The target is a Crinkler effector protein N-terminal domain-containing protein from Gonapodya prolifera.

Target sequence: MAASTITLACLLLGENVPFEASIDPSSSVNTLKKVIKAELTPKLSEIAANDLKLWKVDVPYAARASITEDTLKEEGVMEPLKKISFYFPDQGSEEHIRVVVRRPQEEAS

Starting antibody Fv, numbered sequentially along each chain: VH: EVQLVESGGGLVKPGGSLKLSCTASGFTDKGDEESWVRQTPEKRLEWVAFISNNGNDKYYPDTVKGRFTISRDNAENTLYLQMSSLKSEDTAIYYCARRFMPYSHYWGLGTTLTVSS VL: DIQMTQSPSSLSASLGGRVTITCKASQDNIDVLAWYQHKPGKGPRLLIHYASNLQPGIPSRFSGSGSGRDYSFSISNLEPEDVATYYCLQKADQISFGAGTKLELK

This is the structural model for those sequences.
Amino acid sequence: MAASTITLACLLLGENVPFEASIDPSSSVNTLKKVIKAELTPKLSEIAANDLKLWKVDVPYAARASITEDTLKEEGVMEPLKKISFYFPDQGSEEHIRVVVRRPQEEAS
Amino acid sequence: EVQLVESGGGLVKPGGSLKLSCTASGFTDKGDEESWVRQTPEKRLEWVAFISNNGNDKYYPDTVKGRFTISRDNAENTLYLQMSSLKSEDTAIYYCARRFMPYSHYWGLGTTLTVSS
Amino acid sequence: DIQMTQSPSSLSASLGGRVTITCKASQDNIDVLAWYQHKPGKGPRLLIHYASNLQPGIPSRFSGSGSGRDYSFSISNLEPEDVATYYCLQKADQISFGAGTKLELK
Repeated sequence: MAASTITLACLLLGENVPFEASIDPSSSVNTLKKVIKAELTPKLSEIAANDLKLWKVDVPYAARASITEDTLKEEGVMEPLKKISFYFPDQGSEEHIRVVVRRPQEEAS
Repeated sequence: EVQLVESGGGLVKPGGSLKLSCTASGFTDKGDEESWVRQTPEKRLEWVAFISNNGNDKYYPDTVKGRFTISRDNAENTLYLQMSSLKSEDTAIYYCARRFMPYSHYWGLGTTLTVSS
Repeated sequence: DIQMTQSPSSLSASLGGRVTITCKASQDNIDVLAWYQHKPGKGPRLLIHYASNLQPGIPSRFSGSGSGRDYSFSISNLEPEDVATYYCLQKADQISFGAGTKLELK
């Protein structure tokens, strides 16, 4: 039996153009970070995948402008070693943002 | 109905310059991430430029870096590729491509650049 | 840099038949790999992304498989409209295409 994948609509925080990430749901959140970085190539080429922070959300595409730093809750943070299936047991709602991706914050200097 | 139309191709001598345009229509949202991809006479496909939706992030492969500049005018829904110091190996059909999420990519029909001495 | 080796460079097959095209990456590609169809006078057409995910509107006779470094693309029940050049694309470290496979009907 071939393993199925889940396709998640994602949004990079501060941008308004969603993208897809597909992944085996038995994979970890850390693996999802690598897939997200690769899907956005060349855009995140200078950022290590482990430095990305991911939130589970459920926001219709039409409402994606409401997603800001202030709306992201700590309890929605996706833990790196958890399986994708823990957060997304099924494909879920069509045309919803399911993951918000935040770049590492730039340090002064 | 969404549409991408490239223009500006032509015949140029080595060392010359040319600017390509790609006009988008039928998109309901402004500004998607866009790329230029070329097909060589040998039928190889090569990525040559990428620009973010706001125009602030631009990326190029080493083969064209310093010679090609991608830019966009979101008010006119137009993508540009400014090419200078053209070489014979830049001869290709140039396609613009736009990501339109969540499920599809759009490509134009291409415009031909020939660099010949 | 990841090098993609696509094979064969060309192939010829009969209507109703099945063909398989391969792409091999020089390093682990984390399965972010797409397959494109390209016909003269048209822009490339995305068929498959993430190695095996068929794009909406693409017939189910197209399929992709593989993981890690080794990927395959197959067309079953070949039809005349399948005459094209096919390319894999990888984005794990930078954007690069395979060299292409020209498919012709016998």

All structures and effects described here come from a structural model, so they are plausible predictions that no experiment has checked.

What happens when the light-chain edit Y50Q replaces an aromatic ring in CDR-L2 with an amide?

Prediction: Binding is greatly weakened, and the starting design remains the template. Light-chain Tyr50 lies against target Thr5, Ser22, Ile23 and Val35. Glutamine instead hydrogen-bonds to target Ser22, Glu39 and the Glu20 backbone, while light-chain Asn53 loses its bond to target Thr5. The new polar contacts apparently cannot replace a broad ring covering this partly hydrophobic patch.

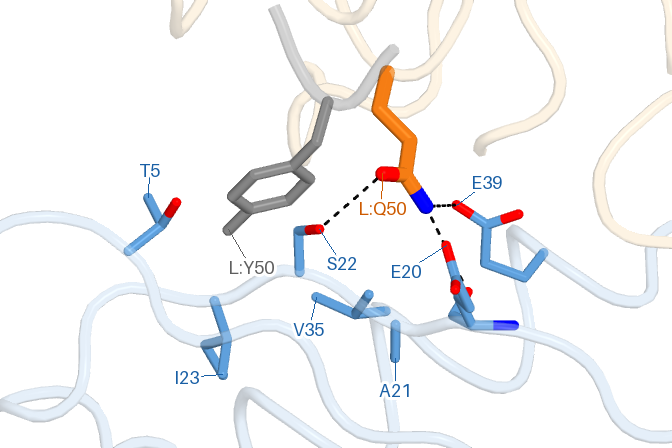
Light-chain Y50Q near target Thr5, Ser22, Ile23, Val35 and Glu39, with the old side chain in gray, the new one in orange and target residues in blue. The close-ups each come from a single predicted structure, whose polar contacts are dashed; the text goes by what most predictions agree on, which may be fewer bonds.

How does light-chain N53S, which shortens a polar side chain in the same loop, affect the complex?

Prediction: Binding is essentially unchanged, and the edit is not kept. Light-chain Asn53 hydrogen-bonds to target Thr5 and Ser22, whereas serine only grazes them. These bonds probably add little, perhaps because water can satisfy the same hydroxyl groups.

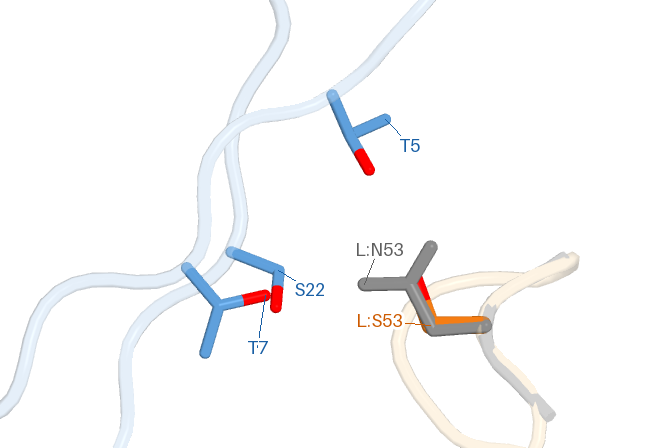
Light-chain N53S beside target Thr5, Thr7 and Ser22.

What follows from heavy-chain F50V, which trades a CDR-H2 ring for a small branched side chain?

Prediction: The mutant binds about as well as the template, which stays. Heavy-chain Phe50 rests against target Pro42 and Lys43, and valine reaches only the proline. Elsewhere, heavy-chain Asp32 meets target Val17 and heavy-chain Met101 meets target Tyr61. A smaller hydrophobic group seems sufficient, though those added contacts could mask a loss.

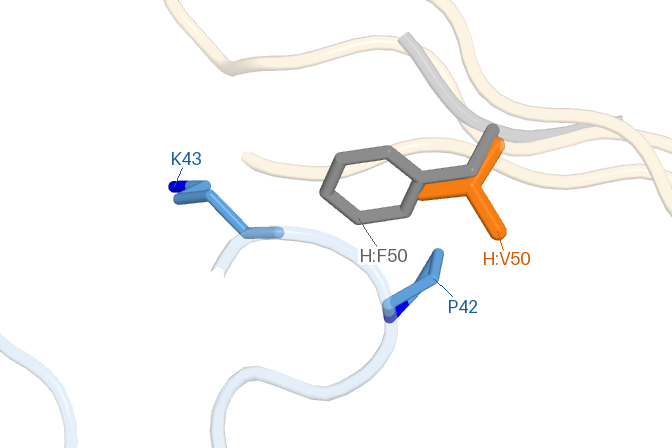
Heavy-chain F50V beside target Pro42 and Lys43.

What does heavy-chain R99Y do by exchanging a positive charge in CDR-H3 for an aromatic ring?

Prediction: Binding holds steady, and the template is retained. Heavy-chain Arg99 only brushes target Pro18, and tyrosine finds no lasting partner, so little is at stake directly. Heavy-chain Tyr103 gains a hydrogen bond to target Glu39 without evident benefit.

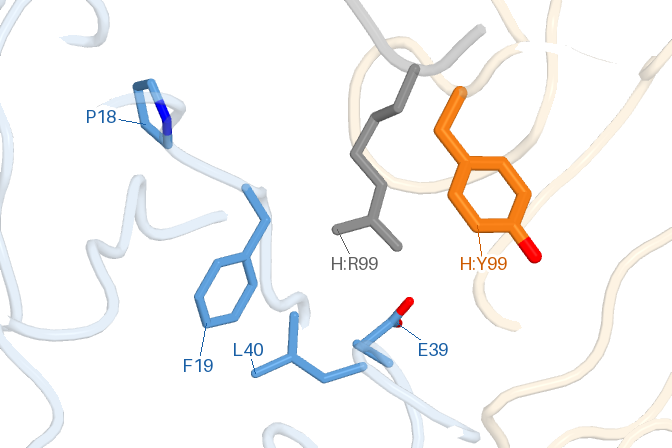
Heavy-chain R99Y with target Pro18, Phe19, Glu39 and Leu40.

How does the complex respond when heavy-chain Y59A cuts a CDR-H2 side chain down to a methyl group?

Prediction: Its stability is about the same, so Tyr59 stays. This tyrosine covers target Pro42 and Lys43 and hydrogen-bonds to the lysine's backbone. Alanine keeps only the proline contact, and light-chain Asn53 loses its bond to target Thr5. However, heavy-chain Asp57 now touches target Lys43 and forms a salt bridge with target Arg103, which may compensate despite its nearness to target Glu15.

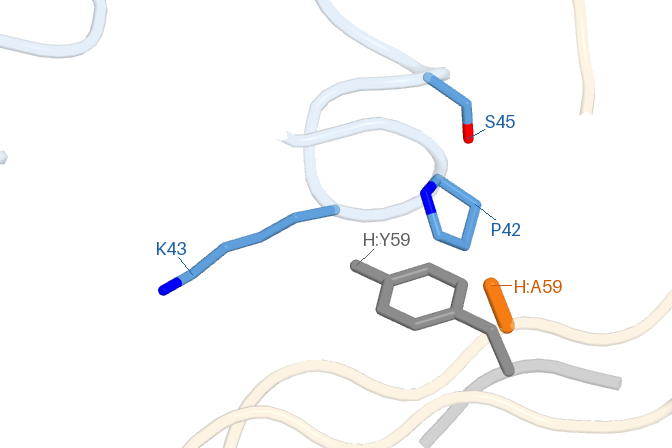
Heavy-chain Y59A beside target Pro42, Lys43 and Ser45.

What is the effect of light-chain K91Y, which puts a ring in place of a CDR-L3 lysine?

Prediction: The edit strongly destabilizes the complex and is discarded. Light-chain Lys91 lies along target Glu39 and Thr41 and hydrogen-bonds to the Glu39 backbone. Tyrosine preserves a bond from its own backbone to target Thr41, but its side chain moves to target Ala38. The antibody shifts, bringing heavy-chain Phe100 onto target Thr41 and pulling heavy-chain Tyr103 off target Glu20. A slender, positive side chain likely suits this acidic spot better than a rigid ring.

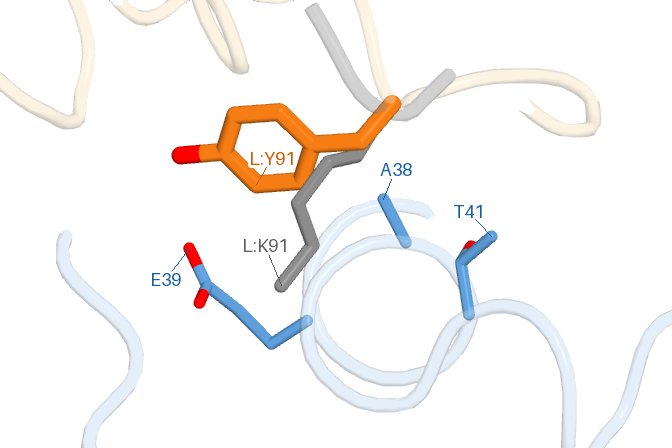
Light-chain K91Y with target Ala38, Glu39 and Thr41.

What comes of introducing an acid into CDR-L1 with light-chain I30D?

Prediction: Binding is sharply reduced, and the template keeps Ile30. That isoleucine leans on Lys34 in the target's helix. Aspartate might seem a natural partner for lysine, but the mutant has no reliably modelled binding position, so its contacts cannot be read. One possibility is that this site depends on nonpolar contact with the lysine's hydrocarbon stem.

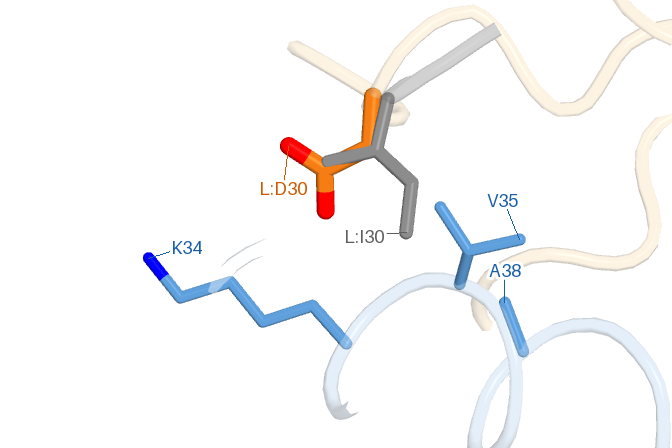
Light-chain I30D, laid onto the template's pose, near target Lys34, Val35 and Ala38.

What changes when heavy-chain G31R adds a long, charged side chain to CDR-H1?

Prediction: Binding is neither improved nor reduced, and the edit is set aside. Heavy-chain Gly31 sits just within reach of target Val17, while arginine makes no persistent target contact. Heavy-chain Tyr103 again picks up a hydrogen bond to target Glu39. The position probably tolerates bulk because the side chain stays outside the interface.

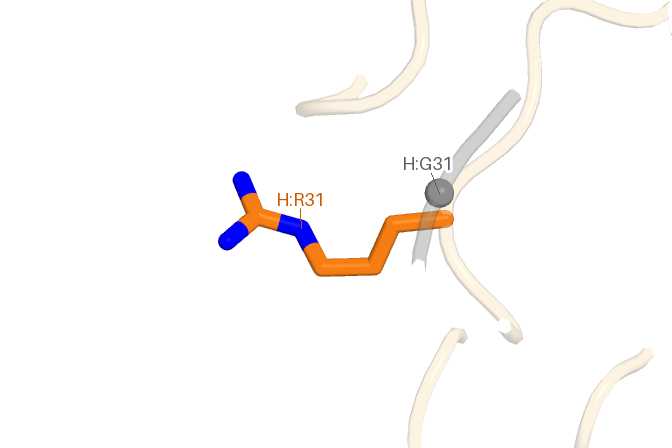
Heavy-chain G31R, with no target residue close enough to be drawn.

How does a charge reversal in the same loop, heavy-chain E33R, play out?

Prediction: It severely weakens binding, leaving the template as it is. Heavy-chain Glu33 lies against target Lys43 and forms a salt bridge with it, although it is also near the like-charged target Glu15. With arginine, the model finds no dependable arrangement of the complex. Losing the bridge and placing a positive charge beside the lysine plausibly outweighs any attraction to the glutamate.

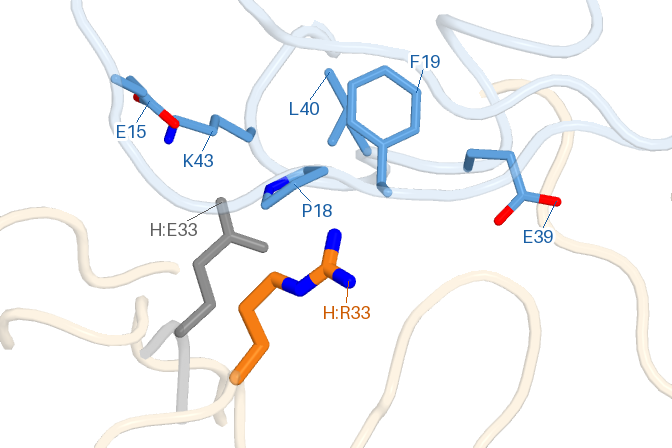
Heavy-chain E33R with target Glu15, Pro18, Glu39 and Lys43.

What does light-chain H49E, a framework edit next to CDR-L2, do to binding?

Prediction: Binding is much reduced, so His49 is retained. The histidine makes only glancing contact with target Glu20 and Ser22, and glutamate makes none that lasts. Light-chain Asn53 loses its bond to target Thr5, but milder mutants lose that too, so the contacts do not explain the drop. Repulsion from target Glu20 and Glu39 is a possible cause.

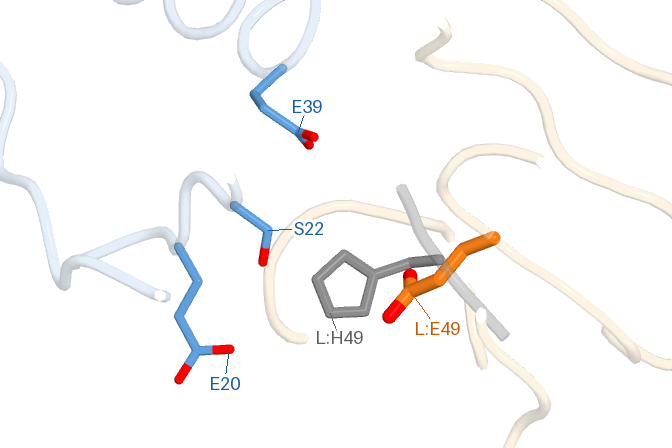
Light-chain H49E near target Glu20, Ser22 and Glu39.

What results from heavy-chain N53Y, which swaps an amide for a ring in CDR-H2?

Prediction: The edit stabilizes the complex, and this mutant becomes the template. Heavy-chain Asn53 hydrogen-bonds to target Asn16, yet tyrosine has no steady contact of its own. Instead, heavy-chain Arg99 bonds to the backbone of target Pro18, while also approaching the like-charged target Lys43, and heavy-chain Met101 reaches target Arg64. The gain may therefore be indirect, arising from how the loops settle.

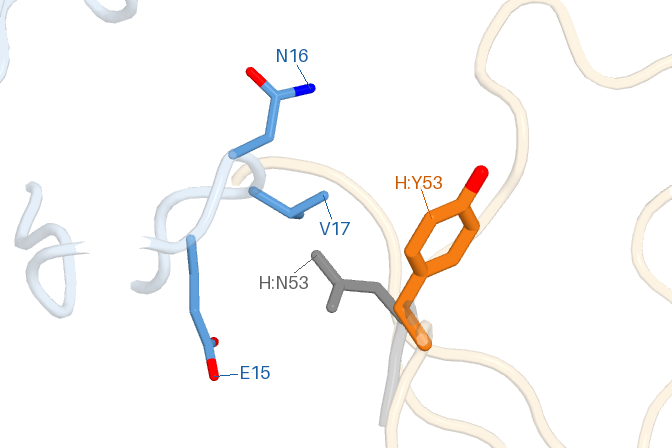
Heavy-chain N53Y near target Glu15, Asn16 and Val17.

What happens when heavy-chain D57E lengthens a CDR-H2 acid by one carbon?

Prediction: Binding is improved, and the edit joins N53Y in the template. Heavy-chain Asp57 has no consistent partner, but glutamate touches target Lys43 and forms a salt bridge with target Arg103. The extra reach seems worth coming near target Glu15. Heavy-chain Tyr53 also settles against target Glu15 and Val17, while heavy-chain Arg99 leaves target Lys43 and heavy-chain Met101 leaves target Arg64.

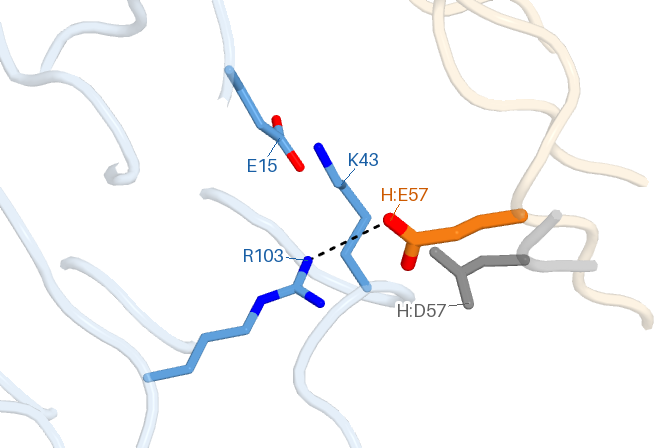
Heavy-chain D57E with target Glu15, Lys43 and Arg103.

How does the antibody fare with heavy-chain P102S, which replaces a CDR-H3 proline with serine?

Prediction: The edit strengthens binding and is carried forward. Heavy-chain Pro102 hardly reaches target Glu20, whereas serine hydrogen-bonds to that residue's backbone and contacts target Glu39. Heavy-chain Met101 now makes a backbone-to-backbone hydrogen bond with target Glu20, and heavy-chain Tyr103 rests against and bonds to target Glu39. Proline restricts the backbone and cannot donate a hydrogen bond, so replacing it probably lets the loop align with the edge of the target's strand.

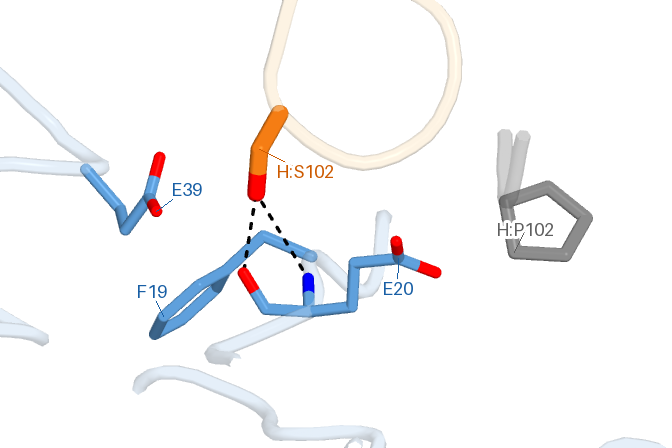
Heavy-chain P102S, with the previous binder laid onto the new pose, beside target Phe19, Glu20 and Glu39.

What is the consequence of light-chain V32G, which removes a side chain from CDR-L1?

Prediction: The complex is heavily destabilized, and the template keeps Val32. The valine nestles against Val35, Ala38 and Glu39 on the target's helix, and glycine holds none of them. The antibody changes position, and heavy-chain Met101 loses its contacts with target Phe19 and Glu20, including the backbone bond. This small hydrophobic contact appears to help seat both chains.

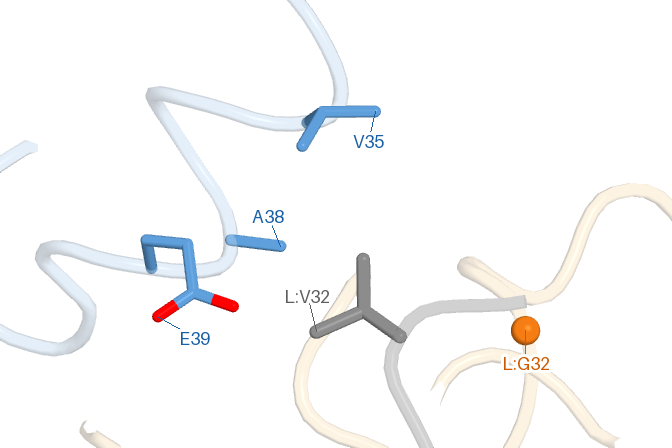
Light-chain V32G facing target Val35, Ala38 and Glu39.

What happens when light-chain Y50F removes the hydroxyl from the CDR-L2 tyrosine?

Prediction: Binding is practically unchanged, so the template stands. Light-chain Tyr50 now covers target Thr5, Ser22 and Ile23 and hydrogen-bonds to the Ser22 backbone. Phenylalanine gives up that bond but keeps the packing and adds target Val35. Together with Y50Q, this suggests that the ring matters much more than the hydroxyl.

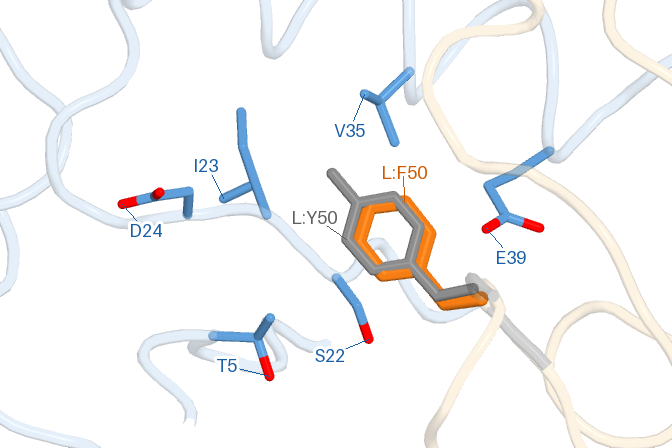
Light-chain Y50F with target Thr5, Ser22, Ile23 and Val35.

The best design carries heavy-chain N53Y, D57E and P102S. It is predicted to bind far more strongly than the starting antibody, with a confidently modelled interface.

Final sequence: VH: EVQLVESGGGLVKPGGSLKLSCTASGFTDKGDEESWVRQTPEKRLEWVAFISYNGNEKYYPDTVKGRFTISRDNAENTLYLQMSSLKSEDTAIYYCARRFMSYSHYWGLGTTLTVSS VL: DIQMTQSPSSLSASLGGRVTITCKASQDNIDVLAWYQHKPGKGPRLLIHYASNLQPGIPSRFSGSGSGRDYSFSISNLEPEDVATYYCLQKADQISFGAGTKLELK

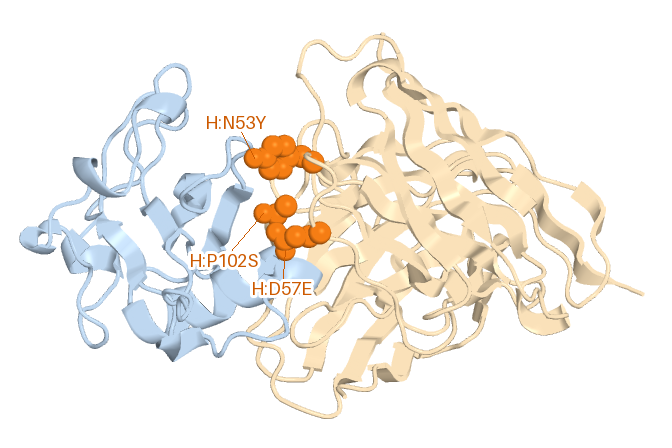
The whole final complex, with the target in pale blue, the binder in pale orange and the side chains that differ from the start as orange spheres.

Against this target, the predictions favor a light chain that grips the helix and the neighboring strand. That means hydrophobic Ile30 and Val32 against target residues from Lys34 to Glu39, an aromatic ring at position 50 over target Thr5, Ser22 and Ile23, and Lys91 at target Glu39, with which it forms a salt bridge in the final design.

In the heavy chain, they favor Glu33 and Glu57 paired with target Lys43 and Arg103, respectively, and Tyr53, which ends up against the target loop from Glu15 to Val17. Serine at position 102 is preferred to proline, apparently letting CDR-H3 bond to the backbone of target Glu20. Heavy-chain positions 31, 50, 59 and 99 and light-chain position 53 each tolerate the edit tried there in the starting design.

The predictions argue against an acid at light-chain position 30 or 49, glycine at light-chain 32, glutamine at light-chain 50, tyrosine at light-chain 91 and arginine at heavy-chain 33.